Mutations in a minibinder designed against a DUF3467 domain-containing protein

The starting design, an 86-residue minibinder with four strands and a helix, sat edge to edge with a strand of its target, a DUF3467 domain-containing protein. All structures and binding outcomes described here were computed, not measured.

Target sequence: MDTPPPEIQIEIDEPTAKGLYTNLALISHSETEFVLDFTFLQPQPRKAKVHTRIITSPVHAKRFLWALQDNLRKFETRFGEIQAGRPPQEGSKPVDFYQ

Starting binder sequence: QEYYEYEVDDDGDYEIYIYVDVYKLDDDDEYDFDLFAYVKKKKGKDDKDPDYEIYAFLDIKFKKDEVEDVIEMVIELLKDYIKNLR

Backbone model:
Amino acid sequence: MDTPPPEIQIEIDEPTAKGLYTNLALISHSETEFVLDFTFLQPQPRKAKVHTRIITSPVHAKRFLWALQDNLRKFETRFGEIQAGRPPQEGSKPVDFYQ
Amino acid sequence: QEYYEYEVDDDGDYEIYIYVDVYKLDDDDEYDFDLFAYVKKKKGKDDKDPDYEIYAFLDIKFKKDEVEDVIEMVIELLKDYIKNLR
């Protein structure tokens, strides 16, 4: 059997290429899997359904994080810092003032 | 810019921590919210690590009179989601 060297070909069908907007992500894990659930939350109706669930290994989740971080750094170099708020801190209670 | 913290006990095995950064948009009395939620399993109250943690991230623009409604929606969503965890 004579096969050429494997090449990676990536195809995307038209419905997938349209994409799905998400403004809420729920990330959880077990010992063996990471689960990334994506949804679009609207004030009405008062429900949001998960429209995309990605299940991946802990190793792949870590590699995805590295790739995303690198892309975000490049984005900020070109377009300025992203204002994304603060992650939670254990026991932290910041005090905010209006205005 | 305002920053809010909420702690919610969902009557189950989880604690929900919600952090909201609120940015007032210029002259329109509209607000931009960055909401970050952290869900921690409280099983094993004697300091054992939980089996998993859940992070929720939300970036939505709303008017000021919608802030509390949005926060309530996120709390309800997280409580419902937690009940359906694998």

In the fourth strand of the binder, Tyr55, Phe57 and Asp59 formed backbone hydrogen bonds with target Ile27, Ala25 and Asn23, respectively. Binder Leu58 and the helix covered a largely nonpolar patch that included target Leu24, Leu26, Leu41 and Pro43, while binder Tyr3, Asp21 and Phe36 met the target loop around Arg86 and Pro88. Each mutant was built from, and compared with, the best design so far, termed the parent.

The first mutant changed tyrosine 19 to glutamine, aspartate 21 to glutamate and glutamate 66 to tyrosine, which seemed to help predicted binding. Glu21 kept the aspartate's salt bridge and hydrogen bond to target Arg86, and its longer side chain also reached Gly85. Position 66, previously without a stable contact, now laid an aromatic ring against target Pro43 and Gln44 and hydrogen-bonded to the latter. Gln19 only grazed the Arg86 loop. The added contacts plausibly explained the gain, although no mutation was isolated. All three were carried forward.

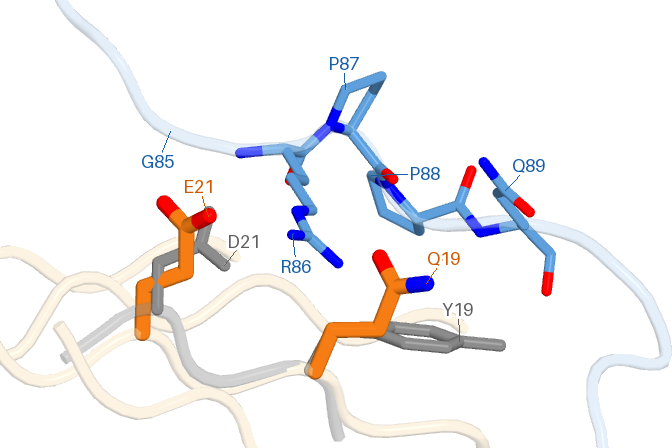
Aspartate 21 to glutamate and tyrosine 19 to glutamine beside target Gly85 to Gln89, with old side chains in gray, new ones in orange and target residues in blue. Here and below, any dashes link polar atoms that lie close in one sampled model; the text counts only contacts that most of the models share.

Changing glutamate 53 to threonine, alanine 56 to isoleucine and leucine 77 to tyrosine gave a far worse predicted binder, with no reliable placement on the target. In the parent, Ala56 in the pairing strand and Leu77 in the helix both rested against target Leu26, whereas Glu53 was peripheral. Enlarging both may have crowded that leucine. The parent was retained.

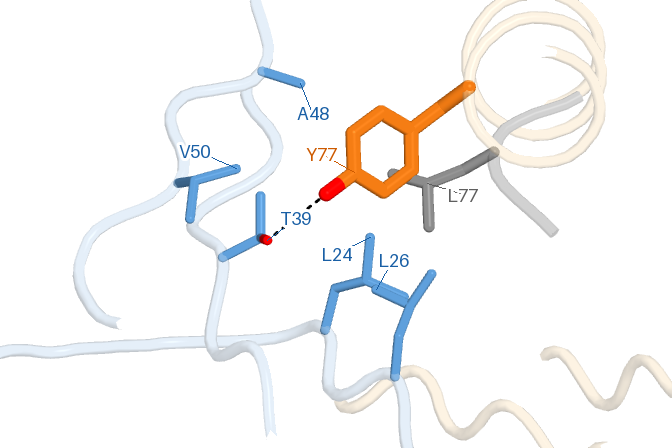
Leucine 77 to tyrosine, with target Leu24, Leu26, Thr39, Ala48 and Val50.

When isoleucine 54 was changed to valine, modelled binding held about steady. The isoleucine had only brushed target Ile27 and Ser28, and the valine lightly touched these and Leu26, although binder Tyr38 lost contact with target Pro88. Such a marginal side chain could apparently spare a carbon. The mutation was not adopted.

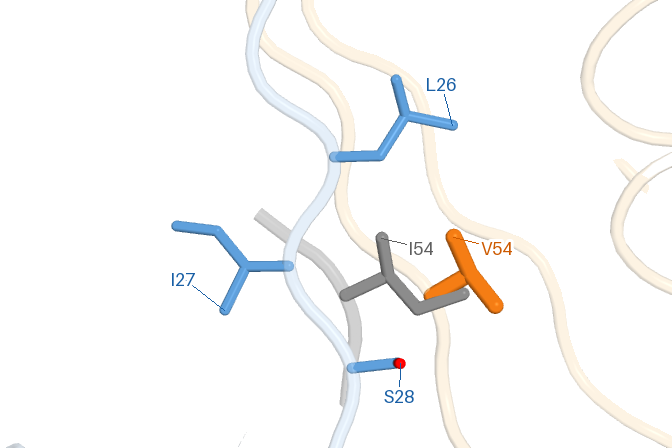
Isoleucine 54 to valine, with target Leu26, Ile27 and Ser28.

The mutant combining phenylalanine 36 to arginine, phenylalanine 62 to tryptophan and leucine 78 to lysine was predicted to be strongly affinity-lowering and was dropped. Its position on the target was uncertain. Phe36 had lain against target Arg86, Pro87 and Pro88, so arginine replaced a ring suited to prolines with a positive charge near another. Tryptophan may have been too large where Phe62 met target Pro43 and Gln44. Leu78 had hardly contacted the target, but a lysine there could have disturbed the binder's own core.

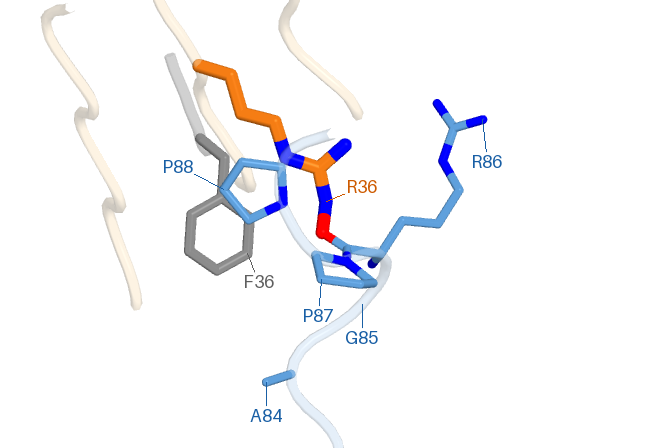
Phenylalanine 36 to arginine, with target Ala84 to Pro88.

Incorporating leucine 58 to proline and leucine 78 to phenylalanine sharply reduced predicted affinity, leaving no dependable complex. Leu58 had fitted against target Asn23, Leu24 and Leu41. Proline lacks both its reach and a backbone amide hydrogen, and probably distorted the pairing strand. An effect of Phe78, at a position only skimming target Leu26, could not be excluded. Neither mutation was kept.

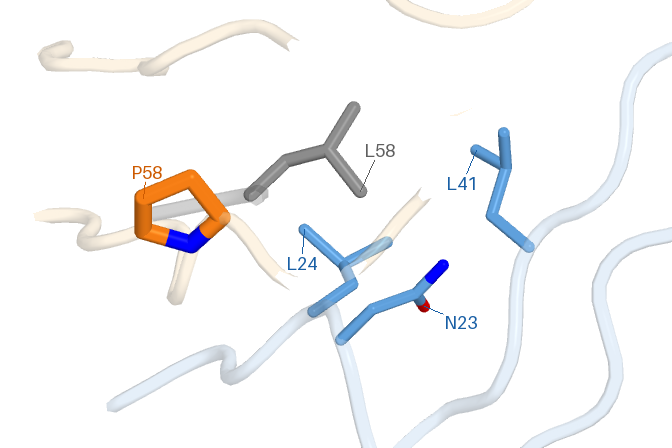
Leucine 58 to proline, laid onto the parent's pose, with target Asn23, Leu24 and Leu41.

Bearing aspartate 59 to leucine, aspartate 69 to tryptophan and valine 70 to phenylalanine, the binder was expected to bind much less strongly, and its placement was unresolved. Tryptophan removed the salt bridge from Asp69 to target Arg46, and phenylalanine added bulk where Val70 already touched target Pro43. Asp59 had bonded to target Asn23 through its backbone, so the cost of leucine there was less clear. The parent remained unchanged.

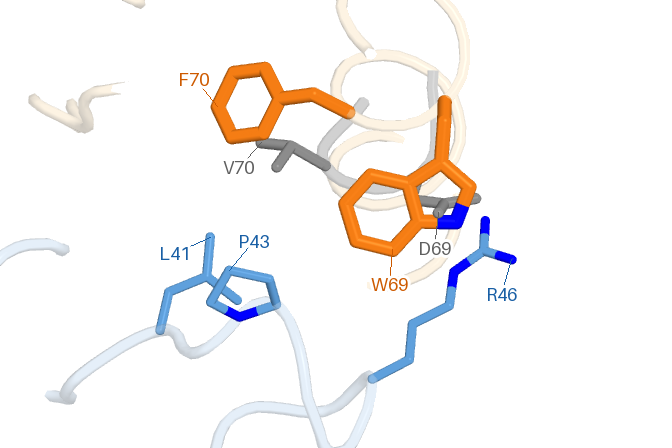
Aspartate 69 to tryptophan and valine 70 to phenylalanine, with target Leu41, Pro43 and Arg46.

Glutamate 7 to aspartate, leucine 58 to glutamine and methionine 73 to phenylalanine together appeared to hurt predicted binding, and no convincing arrangement emerged. Glutamine brought a polar amide to target Leu24 and Leu41. The flexible Met73 had nestled among target Leu41, Pro43, Arg46 and Lys47, where a rigid ring might fit poorly. Glu7 had made no consistent target contact. The mutant was set aside.

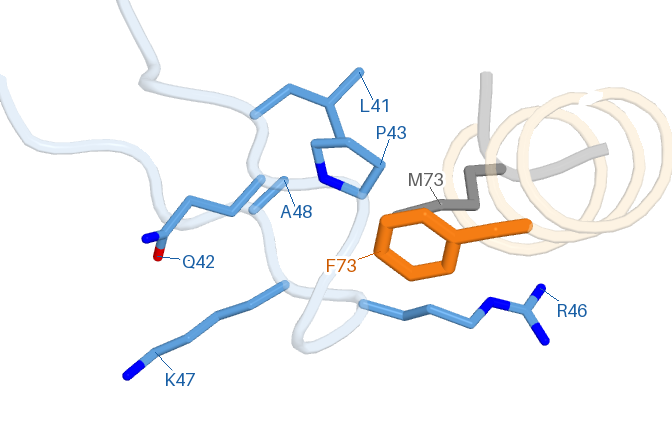
Methionine 73 to phenylalanine, with target Leu41 to Pro43 and Arg46 to Ala48.

Changing alanine 56 to asparagine, leucine 58 to phenylalanine and aspartate 59 to lysine produced a worse predicted binder that could not be placed with confidence. All three lay in the pairing strand. Asparagine put a polar group beside target Leu26, phenylalanine needed more room at Leu24 and Leu41, and lysine reversed the charge near Asn23. Any of these could have unsettled the pairing, and none was carried forward.

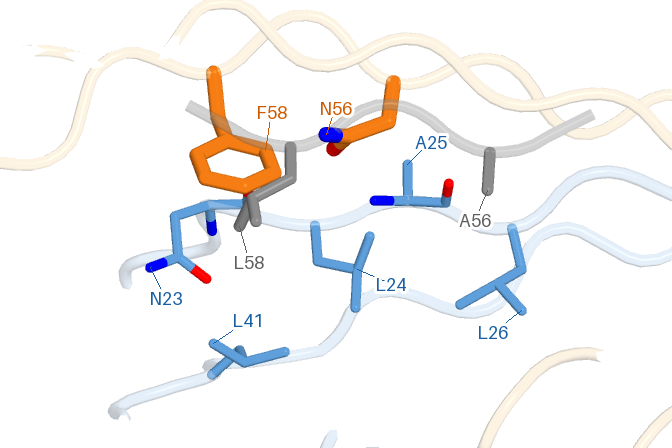
Leucine 58 to phenylalanine and alanine 56 to asparagine, laid onto the parent's pose, with target Asn23 to Leu26 and Leu41.

With aspartate 32 changed to arginine, aspartate 34 to leucine and tyrosine 55 to asparagine, modelled binding rose. Leu34 made a nonpolar contact with target Ala84 where the aspartate had made none, while position 32 stayed clear of the target. Asn55 gave up the tyrosine's contact with target Pro88 but preserved the backbone bond to Ile27, suggesting that the ring was dispensable. Contacts of binder Tyr38 with target Pro88 and of binder Leu58 with target Leu41 also lapsed, so the contacts only partly explained the gain. This mutant became the parent.

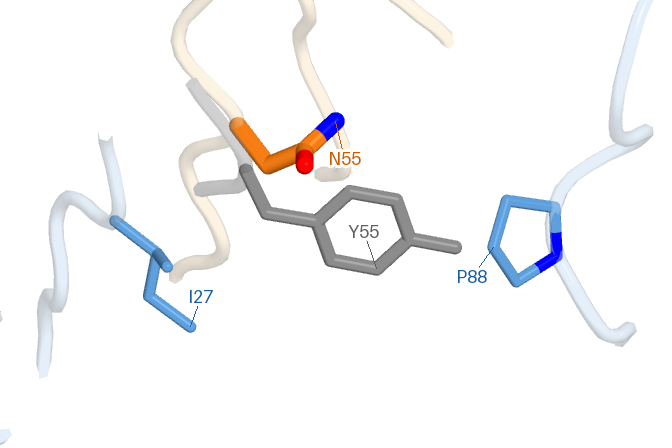
Tyrosine 55 to asparagine, with target Ile27 and Pro88.

The combination of leucine 58 to isoleucine, phenylalanine 62 to valine and glutamate 76 to glutamine was computed to be affinity-lowering. Ile58 kept target Leu24 but lost Asn23, and the smaller Val62 scarcely reached Pro43. Neutral Gln76 lost the salt bridge to target Arg46, although binder Asp69 formed one instead. Binder Ile60 traded target Leu41 and Pro43 for Asn23, and binder Leu34 left Ala84. Thinner nonpolar coverage probably contributed to the decline, and the mutant was discarded.

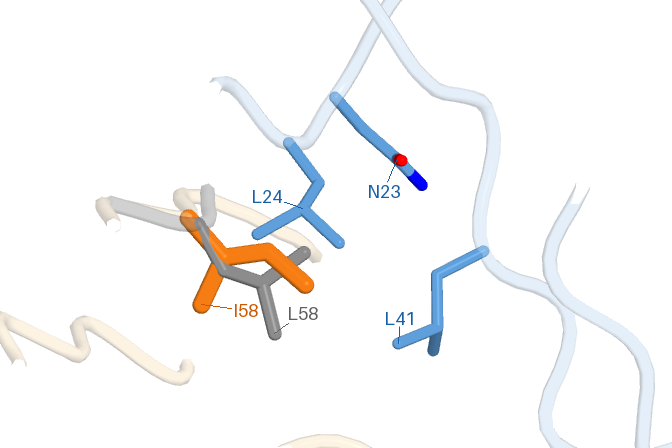
Leucine 58 to isoleucine, with target Asn23, Leu24 and Leu41.

Introducing phenylalanine 57 to valine alone boosted predicted affinity. The backbone bond to target Ala25 persisted, while the side chain now touched Ala25 instead of Ile27. Nearby, binder Leu58 regained target Leu41 and binder Asp59 gained a backbone hydrogen bond to Asn23. Farther off, binder Glu7 reached target Pro94, although Tyr66 and Val70 lost contacts at target Gln44 and Pro43. Valine is compact and favors strands, and it may have let the two edges settle together. It was carried forward.

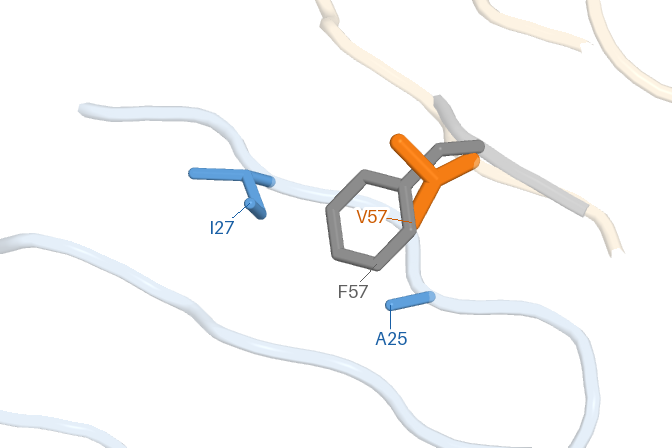
Phenylalanine 57 to valine, with target Ala25 and Ile27.

Carrying asparagine 55 to tyrosine, alanine 56 to aspartate and leucine 58 to arginine, the binder was predicted to bind far more weakly and found no well-defined position. Charged groups replaced nonpolar ones facing target Leu26, Leu24 and Leu41, where shedding their water would probably be costly. Tyr55 had been compatible with strand pairing in the starting design, making it a less likely cause of the lost placement. The parent stood.

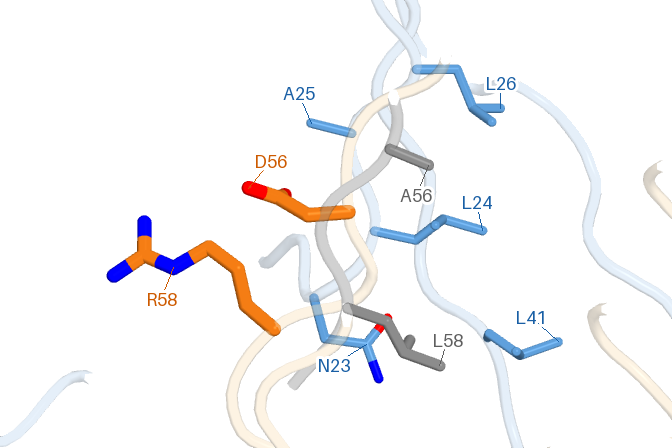
Leucine 58 to arginine and alanine 56 to aspartate, laid onto the parent's pose, with target Asn23 to Leu26 and Leu41.

Glutamate 7 to arginine, glutamate 21 to arginine and leucine 58 to tyrosine seemed to hurt predicted binding severely, and the modelled complex was unreliable. Glu7 had touched target Pro94, and Glu21 had hydrogen-bonded to the backbone of target Arg86. Arg21 could not accept that bond and might have repelled Arg86, while Tyr58 brought a large ring to the site that leucine had filled at target Leu24 and Leu41. The mutations were not retained.

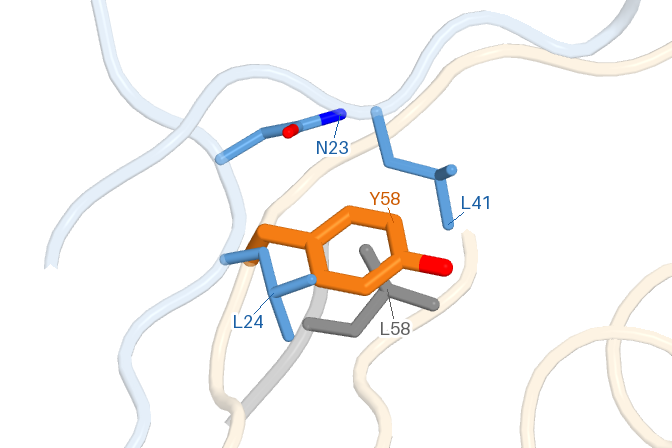
Leucine 58 to tyrosine, laid onto the parent's pose, with target Asn23, Leu24 and Leu41.

Changing only tyrosine 4 to aspartate gave a worse predicted binder. This first-strand tyrosine had lain against Phe97, Tyr98 and Gln99 at the target's C terminus and hydrogen-bonded to the Gln99 backbone. Aspartate made no lasting contact, and binder Glu7 also lost target Pro94. A short, charged side chain apparently could not hold this aromatic tail, and Tyr4 was kept.

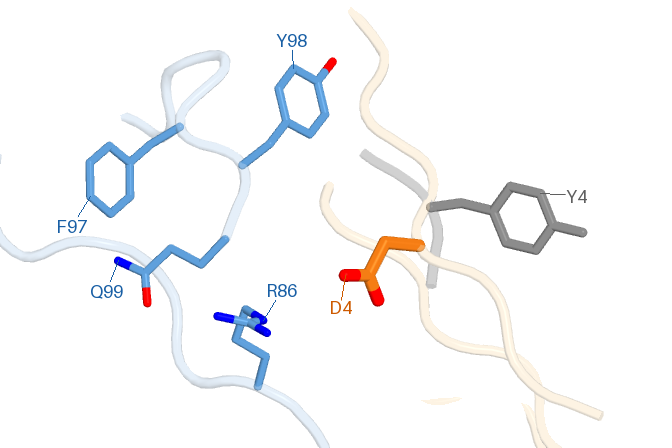
Tyrosine 4 to aspartate, with target Arg86, Phe97, Tyr98 and Gln99.

When glutamate 21 was changed to tyrosine, modelled binding dropped. The tyrosine touched and hydrogen-bonded to target Arg86, but the glutamate's bond to that residue's backbone and its contact with Gly85 were gone. The binder shifted, losing the contacts of its Tyr3 with target Arg86 and its Tyr4 with target Tyr98, along with an Asp59 backbone bond to target Asn23. New contacts from binder Tyr23, Met73 and Leu77 evidently did not compensate. The loop appeared better suited to a carboxylate, and Glu21 stayed.

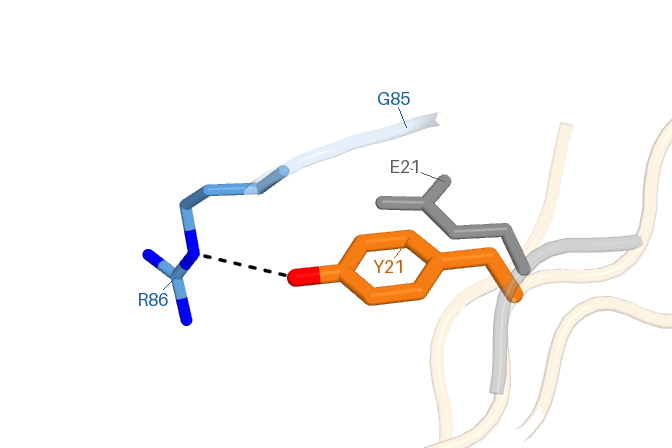
Glutamate 21 to tyrosine, with target Gly85 and Arg86.

The mutant with glutamate 21 to aspartate, asparagine 55 to tyrosine and valine 57 to phenylalanine was predicted to be markedly affinity-lowering. Each mutation restored a starting residue. Asp21 formed a salt bridge with target Arg86 but missed Gly85, and Tyr55 and Phe57 kept their backbone bonds, with Phe57 again touching target Ile27. An Asp59 backbone bond to target Asn23 and the contact of Leu77 with target Leu41 disappeared, while other helix contacts formed. The direction agreed with the earlier result at position 57, but the contacts did not account for the size of the loss. The reversions were dropped.

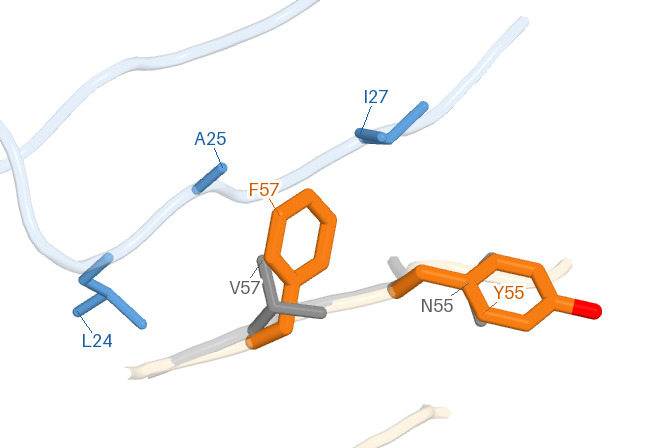
Valine 57 to phenylalanine and asparagine 55 to tyrosine, with target Leu24, Ala25 and Ile27.

Incorporating asparagine 55 to tyrosine, valine 57 to tyrosine and methionine 73 to tyrosine greatly reduced expected affinity, and no trustworthy bound structure resulted. Two rings entered the strand that paired with target Ala25 and Ile27, and another replaced the methionine lying against target Leu41 and Arg46. Excess bulk was a plausible cause, consistent with the earlier mutants bearing phenylalanine at 57 or 73. The parent was again retained.

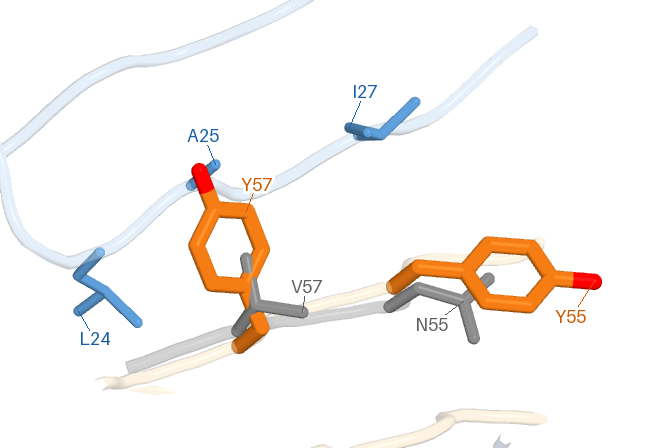
Asparagine 55 to tyrosine and valine 57 to tyrosine, with target Leu24, Ala25 and Ile27.

Bearing lysine 42 to leucine and tyrosine 81 to lysine, the binder was predicted to bind more strongly. Lys81, in the helix, kept the tyrosine's contact with target Leu26 and replaced its hydrogen bond to Asp37 with a salt bridge, despite approaching the like-charged target Arg53. Binder Tyr66 and Val70 regained contacts around target Pro43, while Ile54, Val57 and Leu58 each lost some side-chain contact. Position 42 did not engage the target before or after. The salt bridge was a plausible source of the gain, although an indirect effect of Leu42 remained possible. Both mutations were kept.

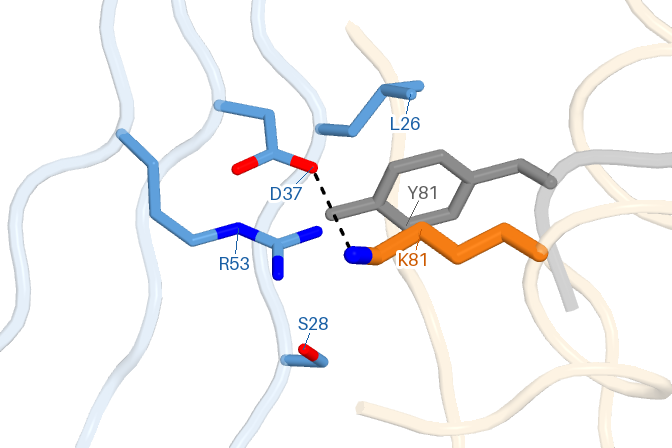
Tyrosine 81 to lysine, with target Leu26, Ser28, Asp37 and Arg53.

This last mutant was the best design overall, with far better predicted binding than the starting design and a confidently modelled interface. It carried Gln19, Glu21, Arg32, Leu34, Leu42, Asn55, Val57, Tyr66 and Lys81.

Final binder sequence: QEYYEYEVDDDGDYEIYIQVEVYKLDDDDEYRFLLFAYVKKLKGKDDKDPDYEINAVLDIKFKKDYVEDVIEMVIELLKDKIKNLR

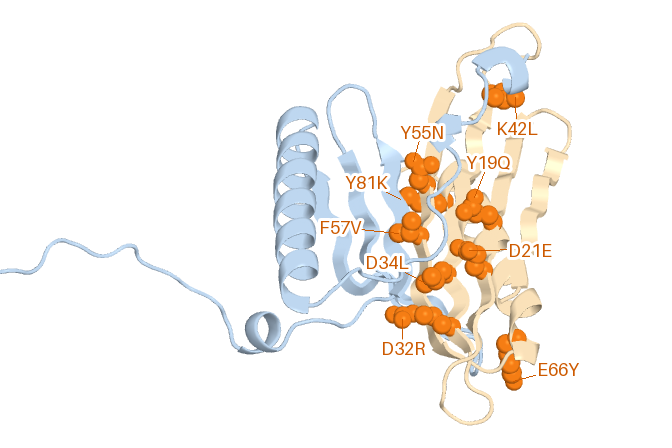
The final complex, with the target in pale blue, the binder in pale orange and side chains that differ from the start as orange spheres.

For this target, the predictions favored a binder strand paired through positions 55, 57 and 59 with target Ile27, Ala25 and Asn23. Valine was preferred to phenylalanine at 57, asparagine sufficed at 55, and 54 accepted isoleucine or valine. Alanine at 56 and leucine at 58 suited the target's leucine-rich patch: every mutant that altered either fared worse, although always with other mutations present. Binder Ile60, Phe62, Tyr66, Val70, Met73 and Leu77 supplied nonpolar cover from target Leu41 to Ala48.

Around this core, the predictions favored an acid at binder position 21 for target Arg86, another in the helix for target Arg46, and a lysine at 81 for target Asp37. Binder Leu34 and Phe36 suited target Ala84 and Pro88. Tyrosine was preferred to aspartate at binder position 4, although its hold on the target's tail was not among the final contacts. The changes to avoid, inferred mostly from combined mutants, were proline, polar groups or added bulk at 56 and 58, aromatic rings at 57 and 73, and positive charge facing target Arg86.